The target is a GntR family transcriptional regulator from Actinomycetes.

Target sequence: MTAQLVNVSIDRTSPVPLYHQLSEQLCAAINDGRLQPGDPFENEVALAQRLSLSRPTVRRAIQEMVDKGLLVRRRGLGTTVANRKVHRRVALSSLFDDLQREGRVPRTILLEHETVTDQSAATALDLPADTPLLAIVRLRLAGDAPLAVMRNWLPPAYGDISRDELEATGLYAALRARGVHAVVAHQSIAARMPTPAERKHLRIRGASPVLTMTRMAFDGSGTAVEYGDHSYRAEDYTIDLMVDER

Starting binder sequence: MERPITVEDILAFMAELVELLREGDREEAEEYLEEIAELVEERNPGVVVTSAEVERDDDGNVSVRLDFWVPLPQ

All structures and binding outcomes described here are computed, and none has been measured.

## Trial 1

The starting minibinder, as first incumbent, receives E16D/E28M. Its Glu16 rests against target Arg88, and its Glu28 grazes target Lys85. Predicted binding is essentially unchanged, and the incumbent stays. Asp16 only brushes Lys85 and Met28 has no consistent contact, suggesting that neither glutamate contributes much here.

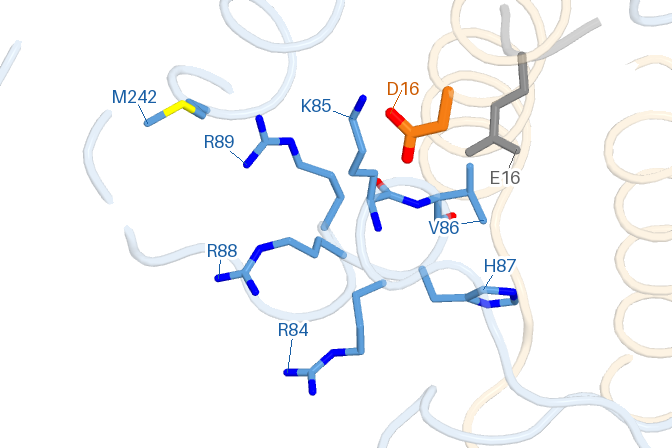
E16D near target Lys85 and Arg88, with the old side chain gray, the new one orange and target residues blue. The close-ups each come from a single predicted structure, whose polar contacts are dashed; the text goes by what most predictions agree on, which may be fewer bonds.

## Trial 2

I5D/L17Q/L72F changes Ile5, which grazes target Arg89, Leu17, which has no lasting target contact, and Leu72, which lies against target Ala182 to Ala185 and Arg215. The edits are predicted to impair binding and are dropped. The binder repositions, with Phe72 reaching target Tyr172, Ala217 and Val243 while Ile10 leaves target Ile189. The bulkier ring or the two polar replacements could be responsible.

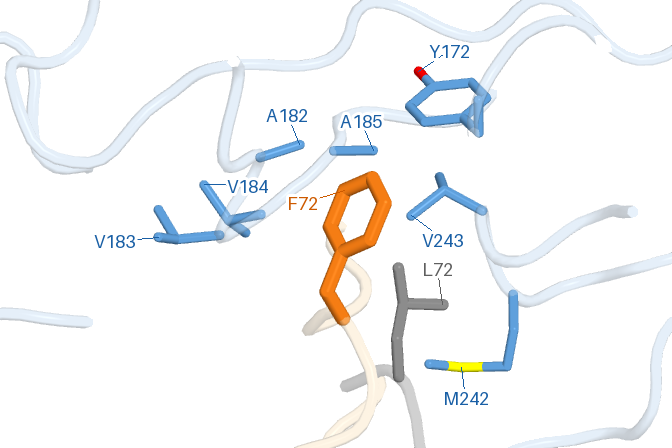
L72F beside target Tyr172, Val183 and Val243, with the old binder superposed on the new pose.

## Trial 3

In E16K/E19R/P71R, Glu16 adjoins target Arg88, Glu19 is free of the target, and Pro71 skims target Val183 and Val184. Binding is predicted to weaken, so the incumbent remains. The binder moves, Lys16 and Arg19 make no regular contact, and Arg71 stays marginal. Added positive charge may suit the target's basic helical patch poorly.

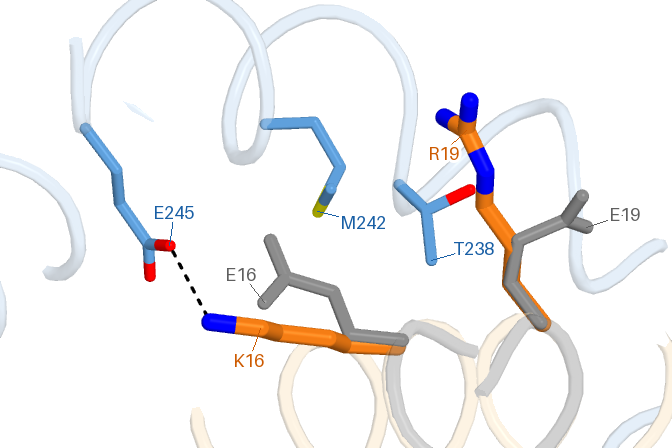
E16K/E19R with target Thr238, Met242 and Glu245, the old binder overlaid on the new pose.

## Trial 4

E28D/Y32I replaces Glu28, at the edge of target Lys85, and Tyr32, which leans on that lysine and hydrogen-bonds to its backbone. The pair is predicted to leave binding about level and is not retained. In an adjusted pose, Asp28 is out of contact and Ile32 just reaches target Val86 and Arg89. The tyrosine's hydrogen bond appears dispensable.

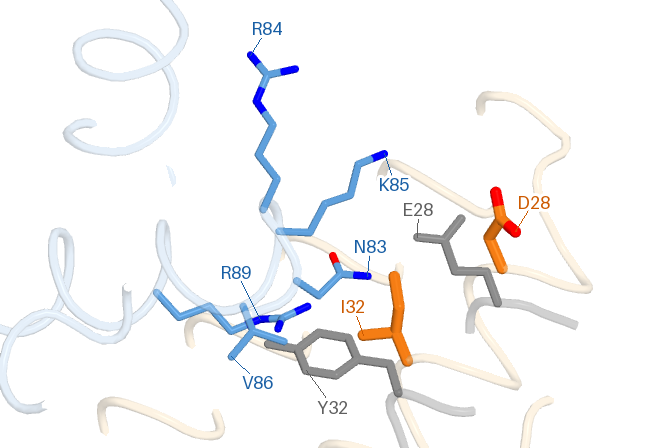
E28D/Y32I near target Lys85, Val86 and Arg89.

## Trial 5

L17F/L66V/L72V alters the noncontacting Leu17, along with Leu66 and Leu72, whose backbones hydrogen-bond to target Ile189 and Val183. The combination is predicted to impair binding and is discarded. No reliable complex emerges, so new contacts cannot be read. Resizing three leucines may disturb the binder's fold or its seating.

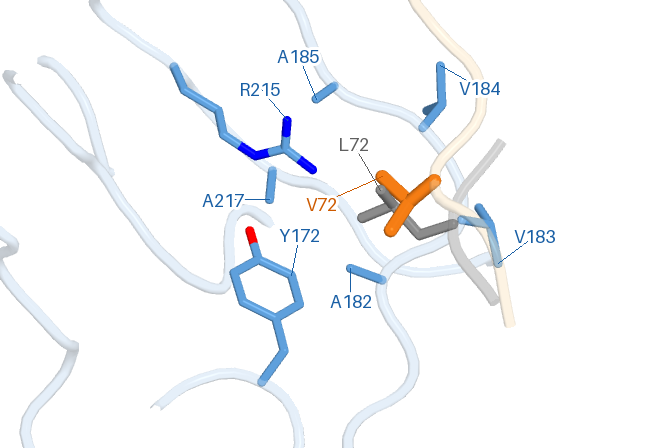
L72V with target Ala182 to Ala185 and Arg215.

## Trial 6

I10F/Y32H/L72I affects Ile10, against target Ile189, Tyr32, at target Lys85, and Leu72, beside target Val183. These edits are predicted to weaken binding, leaving the incumbent in place. Phe10 and Ile72 preserve the old contacts, with Ile72 adding target Tyr172, but His32 disengages and the binder shifts. The contacts do not single out a cause.

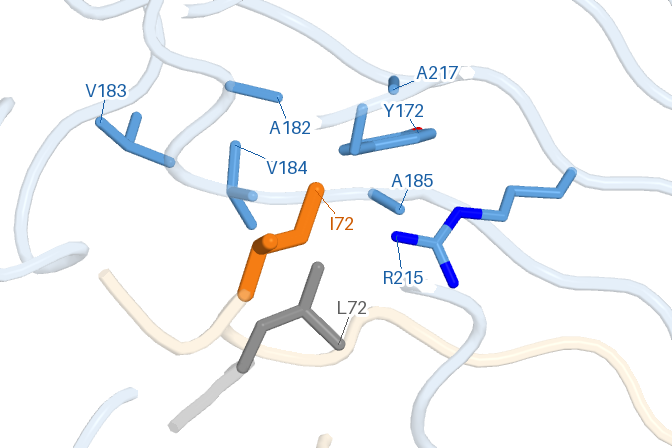
L72I among target Tyr172, Val183 and Arg215, with the old binder superposed on the new pose.

## Trial 7

I10V/Y32F/F68P again changes Ile10 and Tyr32, which meet target Ile189 and Lys85. Phe68 pairs with the backbone of target Gln187 and covers Gln187 and Ile189. The set is predicted to impair binding severely and is rejected. The complex cannot be placed reliably. Proline is the likeliest cause, since it lacks the amide hydrogen used in strand pairing.

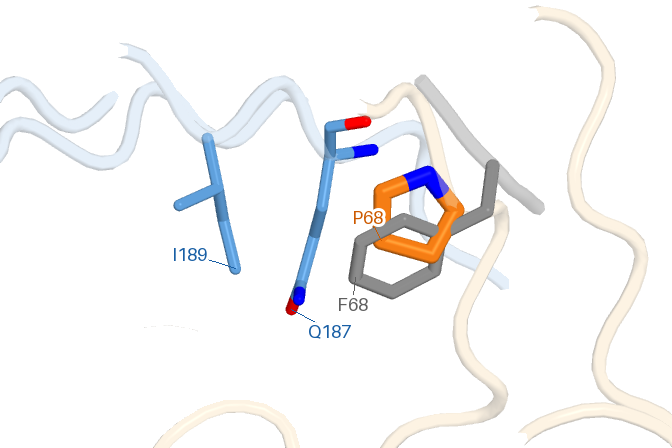
F68P opposite target Gln187 and Ile189, with the variant overlaid on the earlier pose.

## Trial 8

E35D/T50L changes Glu35, hydrogen-bonded to target Asn83, and Thr50, which brushes target His186. Weaker binding is predicted, and the incumbent holds. Leu50 remains peripheral, while Asp35 loses the hydrogen bond. Aspartate may be too short, although leucine could also contribute.

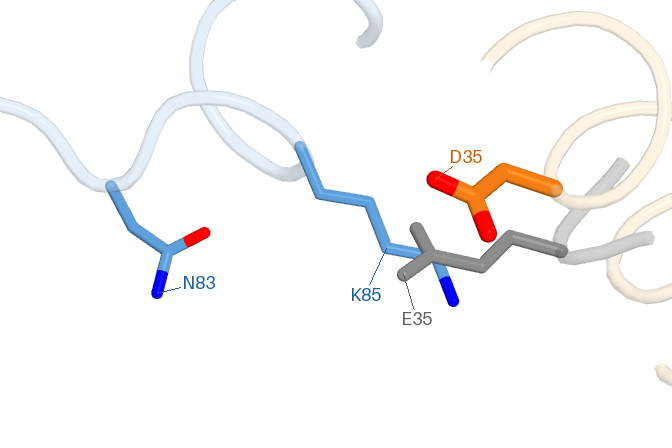
E35D near target Asn83 and Lys85.

## Trial 9

E16K/F68M replaces Glu16, next to target Arg88, and Phe68, over target Gln187 and Ile189. No appreciable change in binding is predicted, and neither edit is kept. The binder resettles with Lys16 out of contact and Met68 retaining only the backbone bond to Gln187. Strand pairing therefore seems more important here than the aromatic ring.

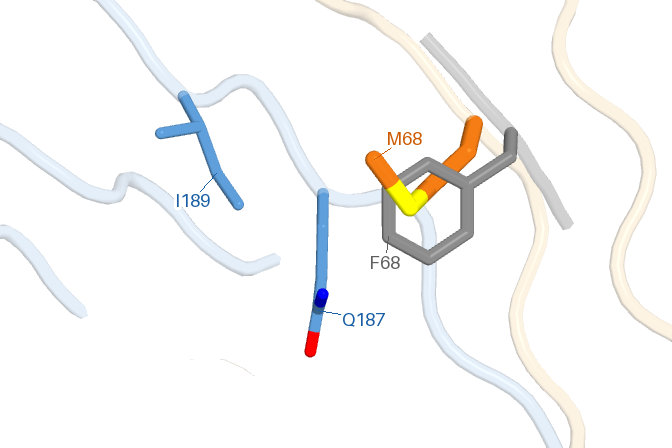
F68M beside target Gln187 and Ile189.

## Trial 10

L17E/L20Q/L66Q changes Leu17 and Leu20, neither in sustained target contact, and Leu66, backbone-paired with target Ile189. The edits are predicted to weaken binding sharply and are abandoned. No dependable binding mode appears. These leucines probably support the binder's core, where polar groups are costly to bury.

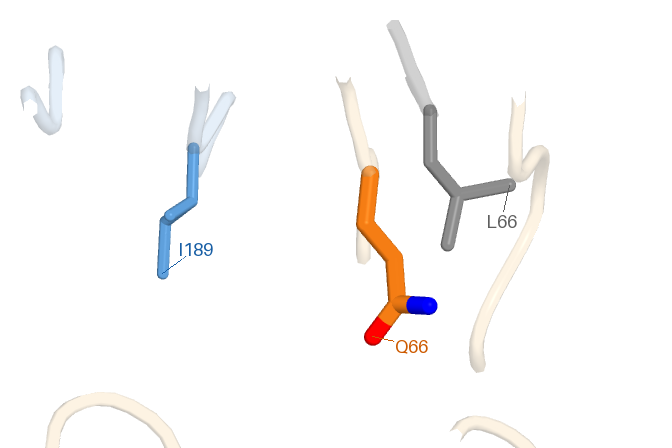
L66Q opposite target Ile189.

## Trial 11

V62R/L66V edits the binder's pairing strand, where Val62 skims target Ala191 and Leu66 bonds to the Ile189 backbone. This variant is predicted to impair binding and is set aside. Val66 keeps its bond, but Arg62 has no stable contact, and the displaced binder loses the contact between Arg22 and target Pro209. Poorer hydrophobic support beneath the strand is a possible explanation.

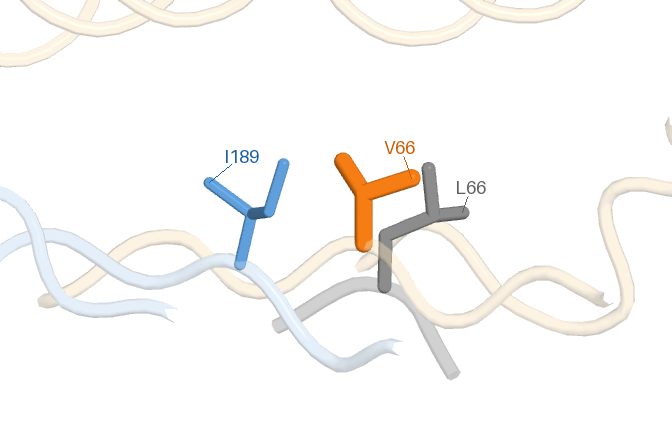
L66V beside target Ile189.

## Trial 12

V64T/L66K substitutes the residues whose backbones pair with target Ala191 and Ile189. Predicted binding weakens greatly, and the incumbent stands. The binder has no trustworthy placement. Both tested polar replacements of Leu66 accompany large losses, suggesting a need for hydrophobicity, although neither is tested alone.

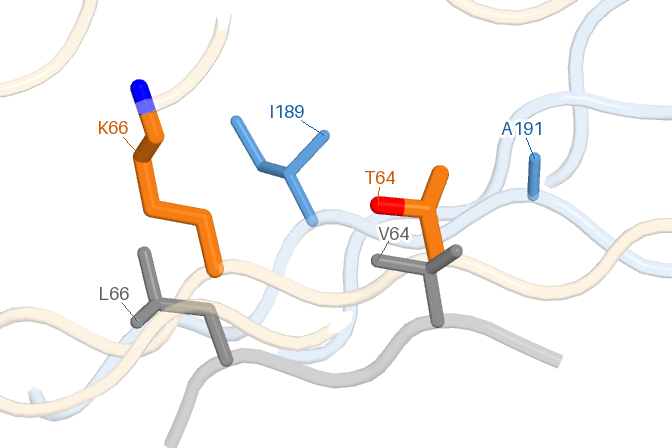
V64T/L66K opposite target Ile189 and Ala191.

## Trial 13

M14W/L20Y changes Met14, which lies on target Ile189, and the noncontacting Leu20. The pair is predicted to weaken binding and is not adopted. Trp14 meets target Ala191 and Pro209 instead, Tyr20 stays clear of the target, and Arg22 leaves Pro209. The larger rings may crowd the first helix out of position.

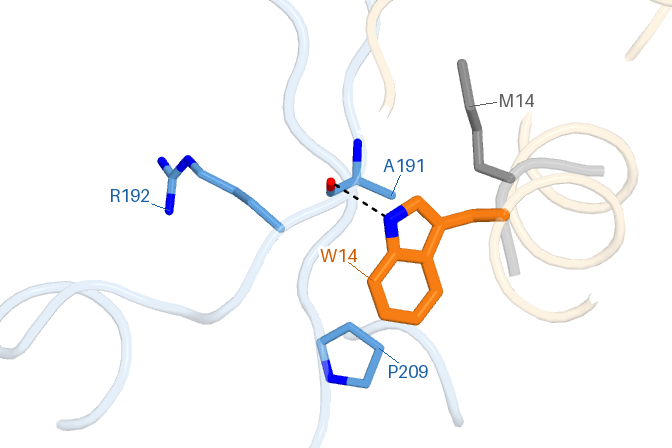
M14W near target Ala191, Arg192 and Pro209, with the old binder superposed on the new pose.

## Trial 14

M14F/D67H replaces Met14, on target Ile189, and Asp67, which touches target His186 and hydrogen-bonds to Ser188. Binding is predicted to be impaired, so the incumbent continues. Phe14 spans target Ile189 to Ala191, and His67 retains the hydrogen bond. Despite the added contacts, Arg22 again leaves target Pro209, consistent with an aromatic residue at position 14 displacing the helix.

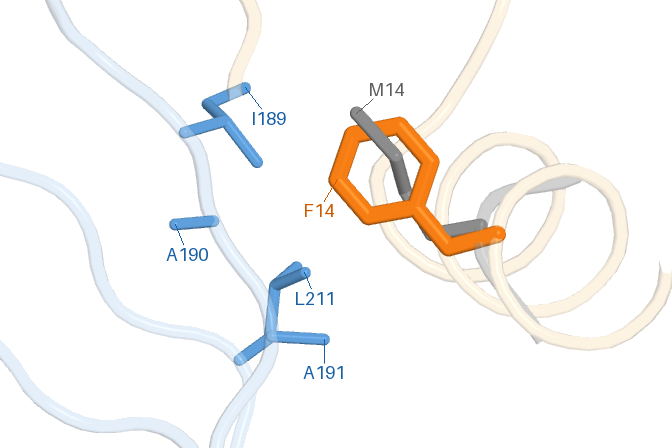
M14F against target Ile189 to Ala191, the old binder overlaid on the new pose.

## Trial 15

F13Y/V18A/Y32R alters Phe13, against target Arg89, Val18, against target Ala191 and Pro209, and Tyr32, at target Lys85. The edits are predicted to weaken binding and are dropped. The binder adopts another arrangement in which none of the three holds a contact. Greater polarity at positions 13 and 32 may disfavor the original fit.

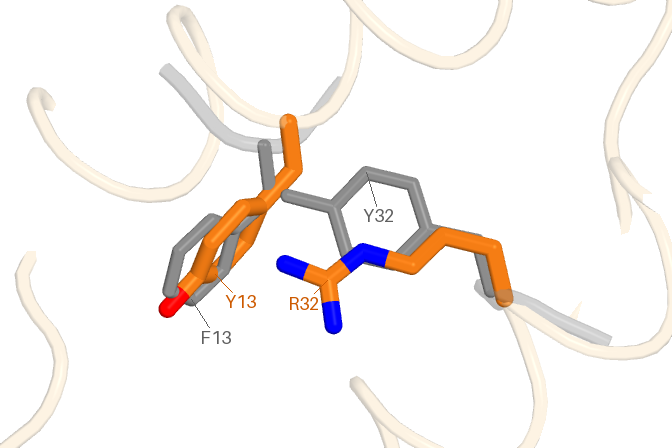
F13Y/Y32R, with the old binder superposed on the new pose and no target residue close enough to draw.

## Trial 16

In D9E/R65I/P71E, Asp9 grazes target Arg89 and Pro71 grazes target Val183 and Val184. Arg65 hydrogen-bonds to target Ser188 and lies over Ala190. The variant is predicted to impair binding and is discarded. All three replacements make only glancing contacts. Losing the arginine's interactions may matter, as may losing the rigid proline, whose earlier replacement also accompanied a decline.

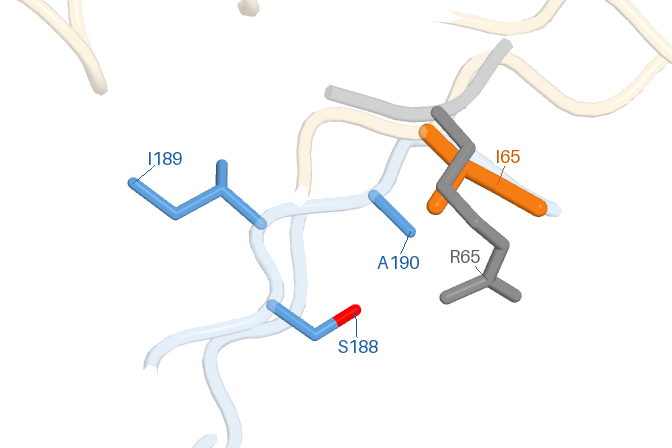
R65I beside target Ser188, Ile189 and Ala190.

## Trial 17

Y32F/V64A changes Tyr32, hydrogen-bonded to the backbone of target Lys85, and Val64, backbone-paired with target Ala191. The pair is predicted to improve binding greatly and becomes the incumbent. The binder reseats, with Ala64 keeping its backbone bond and Phe32 lacking a consistent contact. These contacts do not explain the gain. Removing the hydroxyl or trimming the valine may permit a better fit, but their effects cannot be separated.

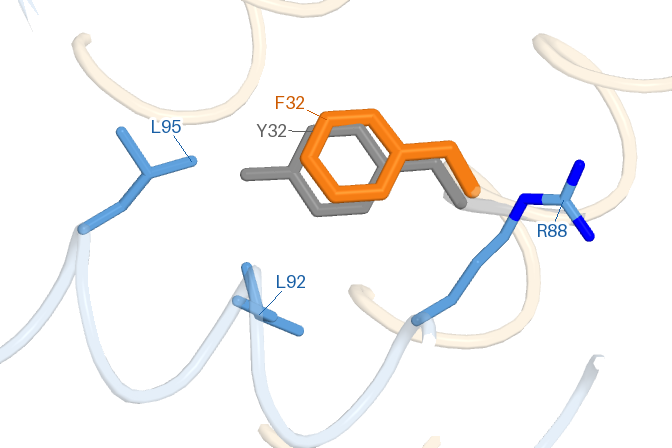
Y32F near target Arg88, Leu92 and Leu95, with the old binder superposed on the new pose.

## Trial 18

V18G/R22V/V70E is applied to the new incumbent. Val18 contacts target Ala191 and Pro209, and Arg22 brushes target Ala207 and Pro209. Val70 lies against target Ala185 and Gln187 and pairs with the Ala185 backbone. The edits are predicted to strengthen binding and are carried forward.

Gly18 largely withdraws, Val22 settles against Ala207 and Pro209, and Glu70 keeps the backbone bond while adding a hydrogen bond to Gln187. Elsewhere, binder Arg3 bonds to the backbone of target Phe96, and Phe32 and Glu35 meet target Arg88 and Lys85. A closer helix fit and the added polar bonds plausibly contribute, though no edit is isolated.

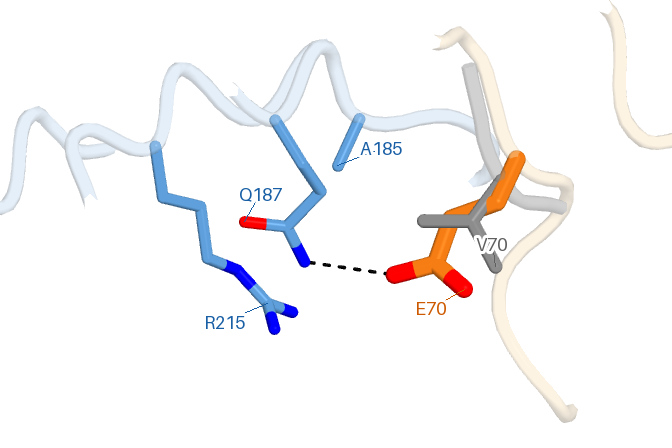
V70E with target Ala185, Gln187 and Arg215.

## Final design and target preferences

The best design carries V18G/R22V/Y32F/V64A/V70E. Its interface is modelled with confidence, and it is predicted to bind far more strongly than the starting binder.

Final binder sequence: MERPITVEDILAFMAELGELLVEGDREEAEEFLEEIAELVEERNPGVVVTSAEVERDDDGNVSARLDFWEPLPQ

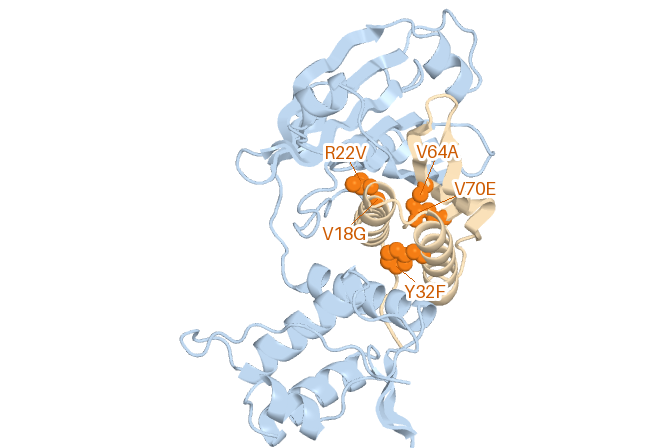
The final complex, with the target pale blue, the binder pale orange and side chains that differ from the start as orange spheres.

The predictions favor a binder strand paired along the target's edge, with positions 64, 66, 68, 70 and 72 bonding to the backbones of target Ala191, Ile189, Gln187, Ala185 and Val183. The favored strand has a small residue at 64, leucine at 66 and 72, Trp69 against target Phe218, and hydrogen-bonding side chains at 67 and 70.

On the binder's helices, the models favor nonpolar residues: Ile10 and Met14 against target Ile189, Leu11 against Leu211, and Val22 against Pro209. Binder Phe13, Phe32, Ile36 and Leu39 gather around target Leu92, with Phe13 also reaching Leu95 and Phe96. Binder glutamates 28, 35, 38 and 42 form salt bridges with the target's Arg84, Lys85 and Arg89.

The predictions argue against proline at 68, polar replacements of the probable core leucines, aromatic bulk at 14 and a shorter acid at 35. Because edits are tested in groups, each of these preferences remains an inference.